The target is an HTH LytTR-type domain-containing protein from Bacteroidota.

Target sequence: MNAYLFIHYDRKFIRIRLDEILYVFAEGQRSKIVTGNATYLPHLQIGKLEKCLPPDHFLRINRSTIVPLDKITWFTKEEVSVNGQVIGIGGRYLDDLKGRICLPMFCAELK

Starting binder sequence: MTEEEFEKYLDKSLERNGGNAVDVPEEYLKRKSLRRAFKRWLKRKFGEIEIVHELLEEEEEEENQ

Modelled complex:
Amino acid sequence: MNAYLFIHYDRKFIRIRLDEILYVFAEGQRSKIVTGNATYLPHLQIGKLEKCLPPDHFLRINRSTIVPLDKITWFTKEEVSVNGQVIGIGGRYLDDLKGRICLPMFCAELK
Amino acid sequence: MTEEEFEKYLDKSLERNGGNAVDVPEEYLKRKSLRRAFKRWLKRKFGEIEIVHELLEEEEEEENQ
């Protein structure tokens, strides 16, 4: 699988490993991409960036936040924990999260 | 600048940046032929290029087309 994202930031096209991304936050007309080593702020709306990220590996959890699914440590109906940071889940986004990481037994109990 | 000259420039820029970045002046991406060459170069160098559209600041170009 392709493991890279190319962004235009600081007059360069920069290659970012997808597995290094911890969170993506909306910041006006820019998206803040936080990795373990650096933070990038490309001039790219979060909705556009969402379309460029593999949907099997990244999920939008509210209007301003995208998180990598494999870095979620726990979630409730109101919050998700990613790398020790707790982020609120927007109401319209909760069903998508449940569908992406719900185990069959867990989903049956939540009904 | 020709498409071939641009691809050589990209190769040199990639090497100078340690294989992780290329210096691309925004004016180069306003030219359709250079955008095409950049997309081709990216695919050749890195394989899958699903995110190339975002590299061209597509929203601005669509509004200006």

All structures and changes in binding described here come from computation, not measurement.

## Trial 1

What does I51F/H53S do to the starting binder? Predicted binding is unchanged. Loop residue I51 only grazes target F6, whereas the larger F51 rests against target C52. Positions 53 and 57 also differ, since this variant includes E57Q, but neither holds a lasting contact before or after. The starting design remains the parent sequence.

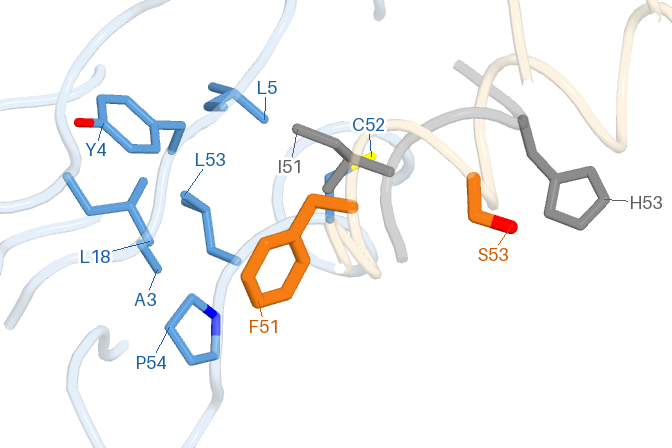
I51F/H53S near target Y4, L5 and C52, with old side chains gray, new ones orange and target residues blue. Throughout, dashed lines are the polar contacts of just the one model drawn; the text counts only contacts that most of the models share.

## Trial 2

How does E59A, in the fourth helix, affect binding? It is predicted to be neutral. Neither glutamate nor alanine engages the target, which may be why losing the charge matters little. The mutation is not kept.

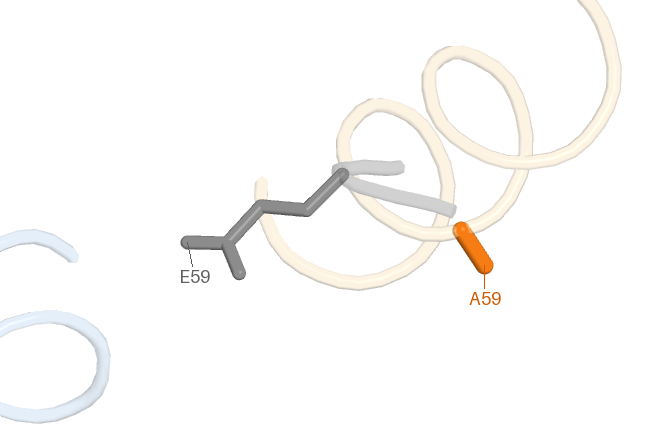
E59A, with the old binder overlaid on the new pose and no target residue close enough to draw.

## Trial 3

What comes of the loop mutations N20D/E50S/H53S? Predicted binding is unchanged, and the parent sequence stays. D20 keeps its backbone pairing with target R15 and turns a hydrogen bond to that residue into a salt bridge. Unlike the unengaged E50, S50 hydrogen-bonds to the backbones of target F6 and C52, while S53 meets target F13. Binder V52 and E54 also reach target L49 and K48, respectively. Why these additions bring no net gain is unclear.

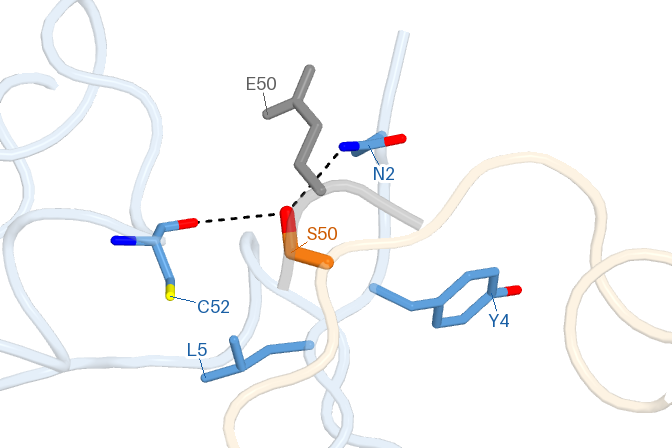
E50S beside target N2, Y4, L5 and C52.

## Trial 4

How does the binder respond to A21P/D23F/L42I? Predicted affinity falls, and the mutations are dropped. In the parent sequence, strand residue A21 lies against target I14, D23 forms a salt bridge with target K12, and L42 in the third helix contacts target F6. The variant cannot be placed reliably. Proline may distort the strand and phenylalanine cannot form a salt bridge, but no single cause is isolated.

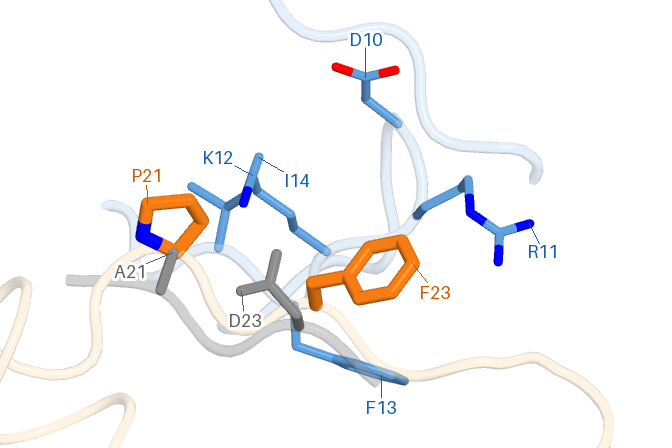
A21P/D23F near target K12, F13 and I14, with the variant overlaid on the earlier pose.

## Trial 5

What is the effect of G19A/D23E/E59Q? The set is predicted to be deleterious and is discarded. The backbone of loop residue G19 originally hydrogen-bonds to target R15, and alanine may restrict the shape this requires. E23 preserves the charge that D23 presents to target K12, and E59 has no contact to lose. The variant's pose is uncertain, so the explanation is tentative.

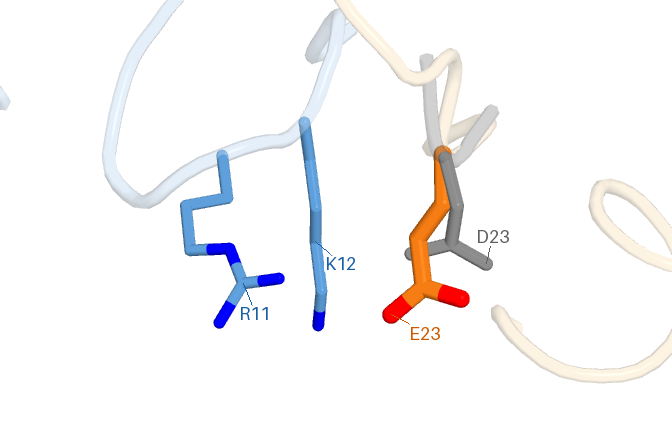
D23E beside target R11 and K12.

## Trial 6

What happens with N20R/F46I/E59Q? These mutations are predicted to impair binding and are not adopted. N20 hydrogen-bonds to target R15, so an arginine here could bring like charges together. F46, in the third helix, lies against target F6 and R15, which isoleucine may cover less well. Without a dependable model of the new complex, both remain inferences.

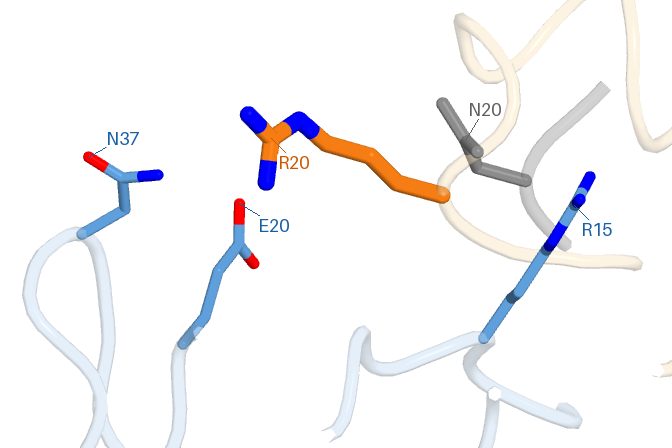
N20R with target R15, E20 and N37.

## Trial 7

Does N20D/I49V/I51V alter binding? The combination is predicted to be neutral, so the parent sequence stands. Aspartate could complement target R15, while the valines shorten loop residues that have little contact: I49 has no steady partner and I51 only brushes target F6. The new contacts cannot be established with confidence.

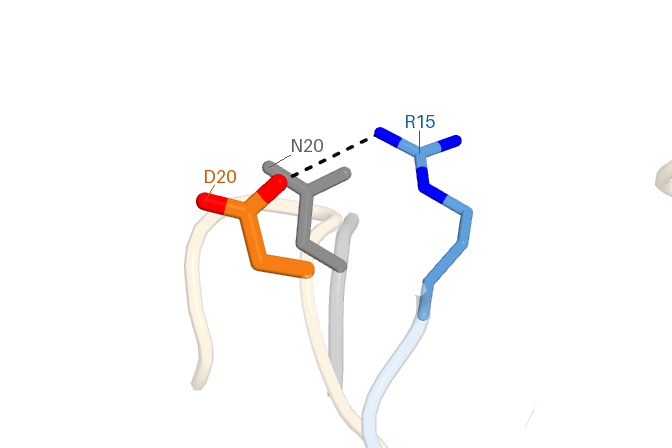
N20D beside target R15.

## Trial 8

Where does D23N/E48R/E59Y lead? Predicted binding is reduced, and the variant is set aside. Asparagine removes the charge behind the salt bridge from D23 to target K12, while loop residue E48 and helical E59 have no stable contacts to give up. The lost charge could contribute, but no trustworthy pose emerges to support this.

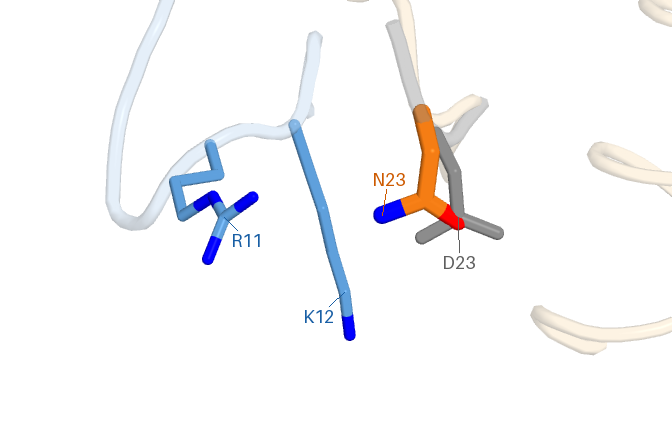
D23N near target R11 and K12.

## Trial 9

What does D23E/E50S/V52A do? It is predicted to stabilize the complex and is carried forward as the new parent sequence. Previously unengaged, positions 50 and 52 now join the interface. S50 pairs its backbone with target Y4 and F6, contacts target L5 and hydrogen-bonds to the backbone of target C52. A52 also pairs with target F6 and nestles against target I7 and C52. Binder F46 gains target Y4, and binder E57 gains target C52.

Small side chains plausibly let this loop approach the target strand closely enough for backbone bonding, although E50S brings no predicted gain with its partners in trial 3. E23 gives up the salt bridge and only skims target R11 and K12, so that bridge appears dispensable here.

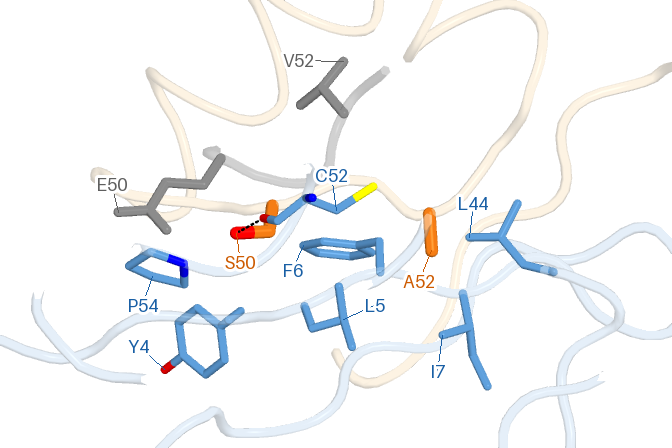
E50S/V52A near target Y4, F6, I7 and C52, with the old binder overlaid on the new pose.

## Trial 10

How does K43R/S50V/H53N compare with the parent sequence? Predicted affinity falls, and the mutations are rejected. V50 retains the backbone pairing with target Y4 and F6 but, lacking a hydroxyl, loses the hydrogen bond to target C52. N53 stays against target F13 but loses the histidine's hydrogen bond and packing with target H8. Position 43, in the third helix, remains unengaged. Binder G19, I49 and A52 also shed contacts. The lost polar bonds may outweigh added contacts, such as V50 with target P54.

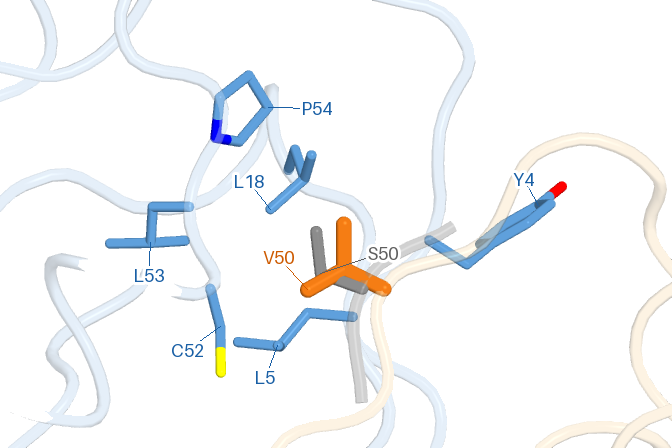
S50V among target Y4, L5, C52 and P54.

## Trial 11

What follows from V24T/L29I/L42K? Predicted affinity falls sharply, and the parent sequence is retained. Loop residue V24 and L29 in the second helix both rest on target F13, while L42 rests on target F6. The variant has no reliable placement, but bringing a hydroxyl and a charge to these aromatic surfaces, while reshaping residue 29, probably disrupts hydrophobic packing.

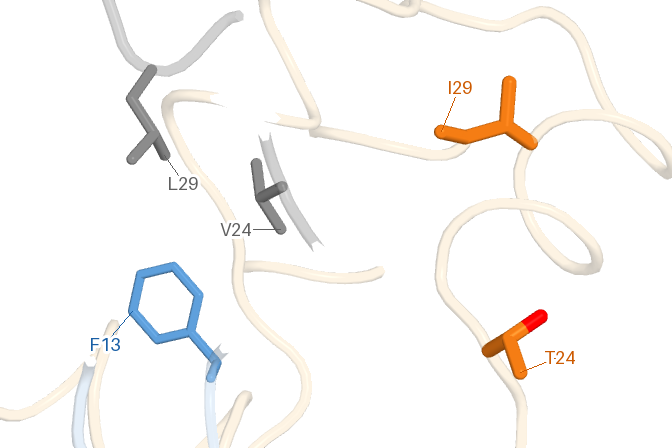
V24T/L29I beside target F13, with the variant overlaid on the earlier pose.

## Trial 12

How does N20D/I49V/E57Q fare? It is predicted to be beneficial and becomes the parent sequence. D20 adds charge attraction to the backbone pairing with target R15, forming a salt bridge. V49 keeps target F6 but releases target Y4, and Q57 in the fourth helix touches target C52 as E57 does. Binder V24 gains a backbone bond to target R11. The salt bridge is a plausible contributor, yet the N20D variants in trials 3 and 7 are predicted to be neutral, so context seems to matter.

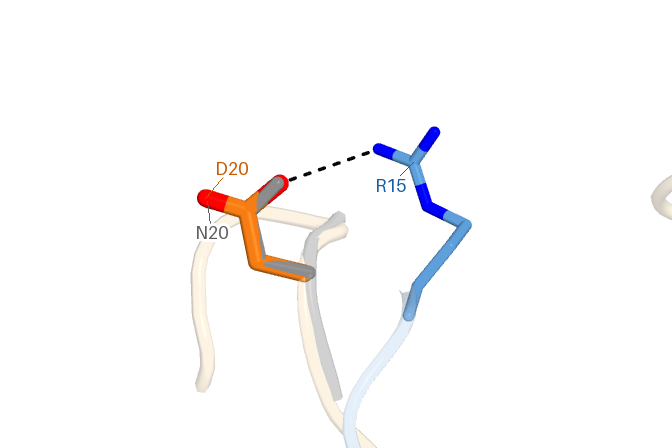
N20D next to target R15.

## Trial 13

What does E59D do on its own? Predicted binding is improved, and D59 joins the parent sequence. The side chain becomes shorter and keeps its charge, but neither version makes steady contact with the target. The contacts do not explain this result.

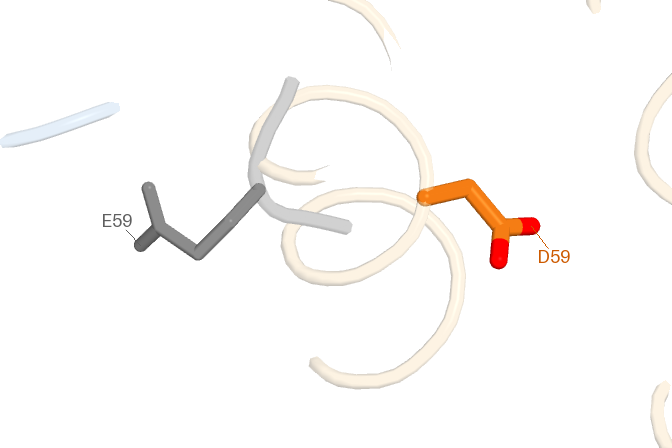
E59D, with the old binder overlaid on the new pose and no target residue near enough to show.

## Trial 14

Does E4K/E48N/E58K make a difference? Predicted binding is unchanged, and none of the mutations is kept. Helical positions 4 and 58 stay out of the interface, and N48 brushes target N2 and A3 just as E48 does. Binder E54 picks up target L44. Such peripheral positions appear to tolerate changes in charge.

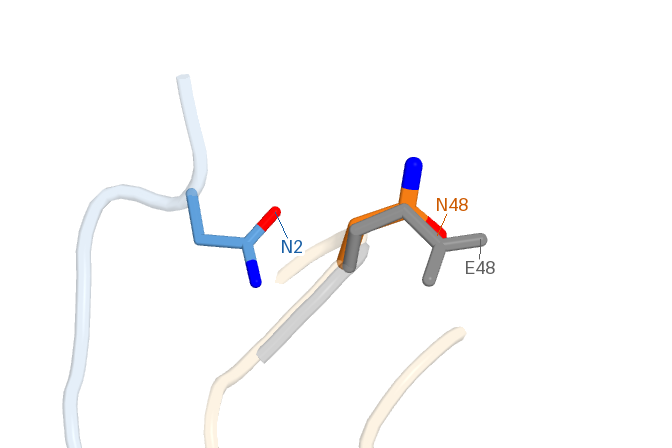
E48N near target N2.

## Trial 15

What is the result of V24N/A52F/E54W? It is predicted to destabilize the complex strongly and is discarded. In the parent sequence, V24 contacts target F13, A52 sits against target F6 and I7, and E54 in the fourth helix forms a salt bridge with target K48. The new pose is unresolved. Asparagine may suit the aromatic surface poorly, phenylalanine may crowd the backbone pairing, and tryptophan cannot keep the salt bridge.

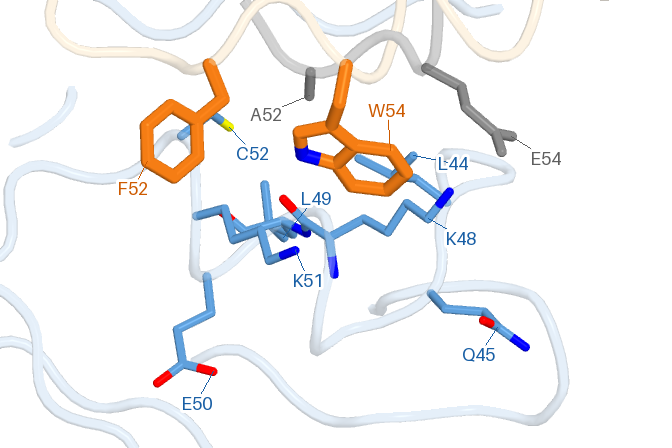
A52F/E54W near target L44, K48 and C52, with the variant overlaid on the earlier pose.

## Trial 16

How does D20N/E26D/I51Q affect the complex? Predicted binding is greatly reduced, so the parent sequence stays. N20 trades the salt bridge with target R15 for a hydrogen bond. Polar Q51 leaves target F13, where I51 rests, and only grazes target L5, F6 and C52. Position 26, in the second helix, skims target H8 either way. Binder A21, V49 and E54 lose contacts, while L29, S50 and Q57 gain some. Weaker charge pairing and lost hydrophobic contact could both contribute.

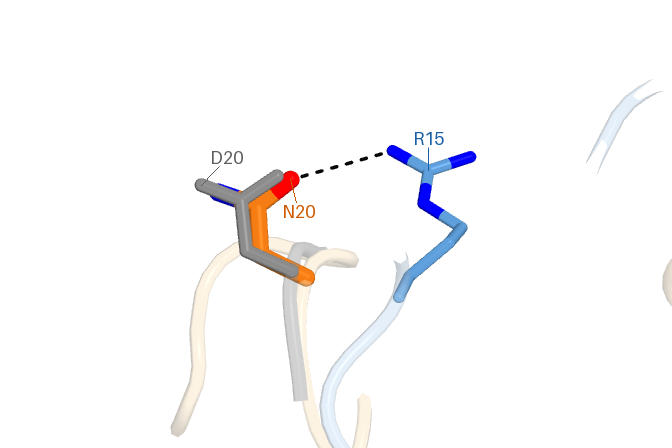
D20N beside target R15.

## Trial 17

What happens with D20N/E26Y/S50E? The mutations are predicted to be strongly deleterious and are not kept. The salt bridge to target R15 again disappears, and Y26 loses a faint contact with target H8. E50 still pairs with target F6 and touches target C52, but loses the serine's hydrogen bonds to target N2, Y4 and C52. Binder G19, E23 and F46 lose contacts too, although H53 gains a hydrogen bond to target H8. Glutamate may be too large for this site, but its effect cannot be separated from that of D20N.

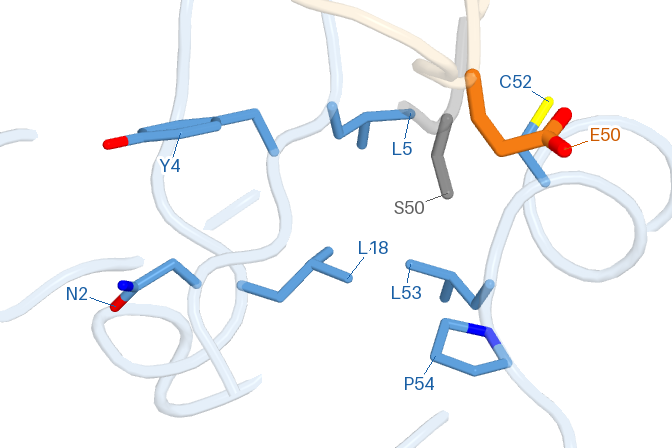
S50E among target N2, Y4, L5 and C52.

## What the target wants

Which design comes out best? It is the one from trial 13, carrying N20D/D23E/I49V/E50S/V52A/E57Q/E59D. Its interface is modelled with confidence, and its predicted binding is far better than that of the starting design.

Final binder sequence: MTEEEFEKYLDKSLERNGGDAVEVPEEYLKRKSLRRAFKRWLKRKFGEVSIAHELLQEDEEEENQ

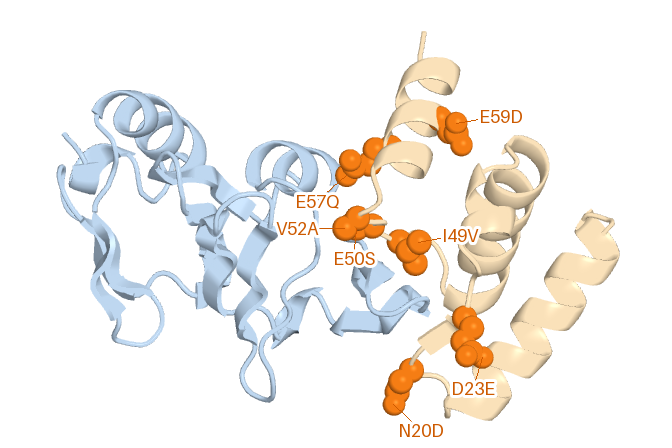
The final complex, with the target pale blue, the binder pale orange and side chains that differ from the start as orange spheres.

What do the predictions favor? They favor backbone pairing along two stretches of the target: binder D20, V22 and V24 with target R15, F13 and R11, and binder S50 and A52 with target Y4 and F6. The latter stretch appears to need small side chains, with a hydroxyl at position 50. Hydrophobic residues cover the target's aromatic rings, with binder V24, L29, F38, I51 and L56 on target F13, joined by H53, and binder L42, F46 and V49 on target F6. Acidic binder residues at 20 and 54 complement target R15 and K48. D59 is also favored, for reasons that remain unclear.

Most mutations are tested in groups, so the cautions are provisional. The predictions argue against polar replacements at binder positions 24, 42 and 51, bulky or nonpolar residues at 50, a large ring at 52, proline in the binder's strand, and a positive charge facing target R15.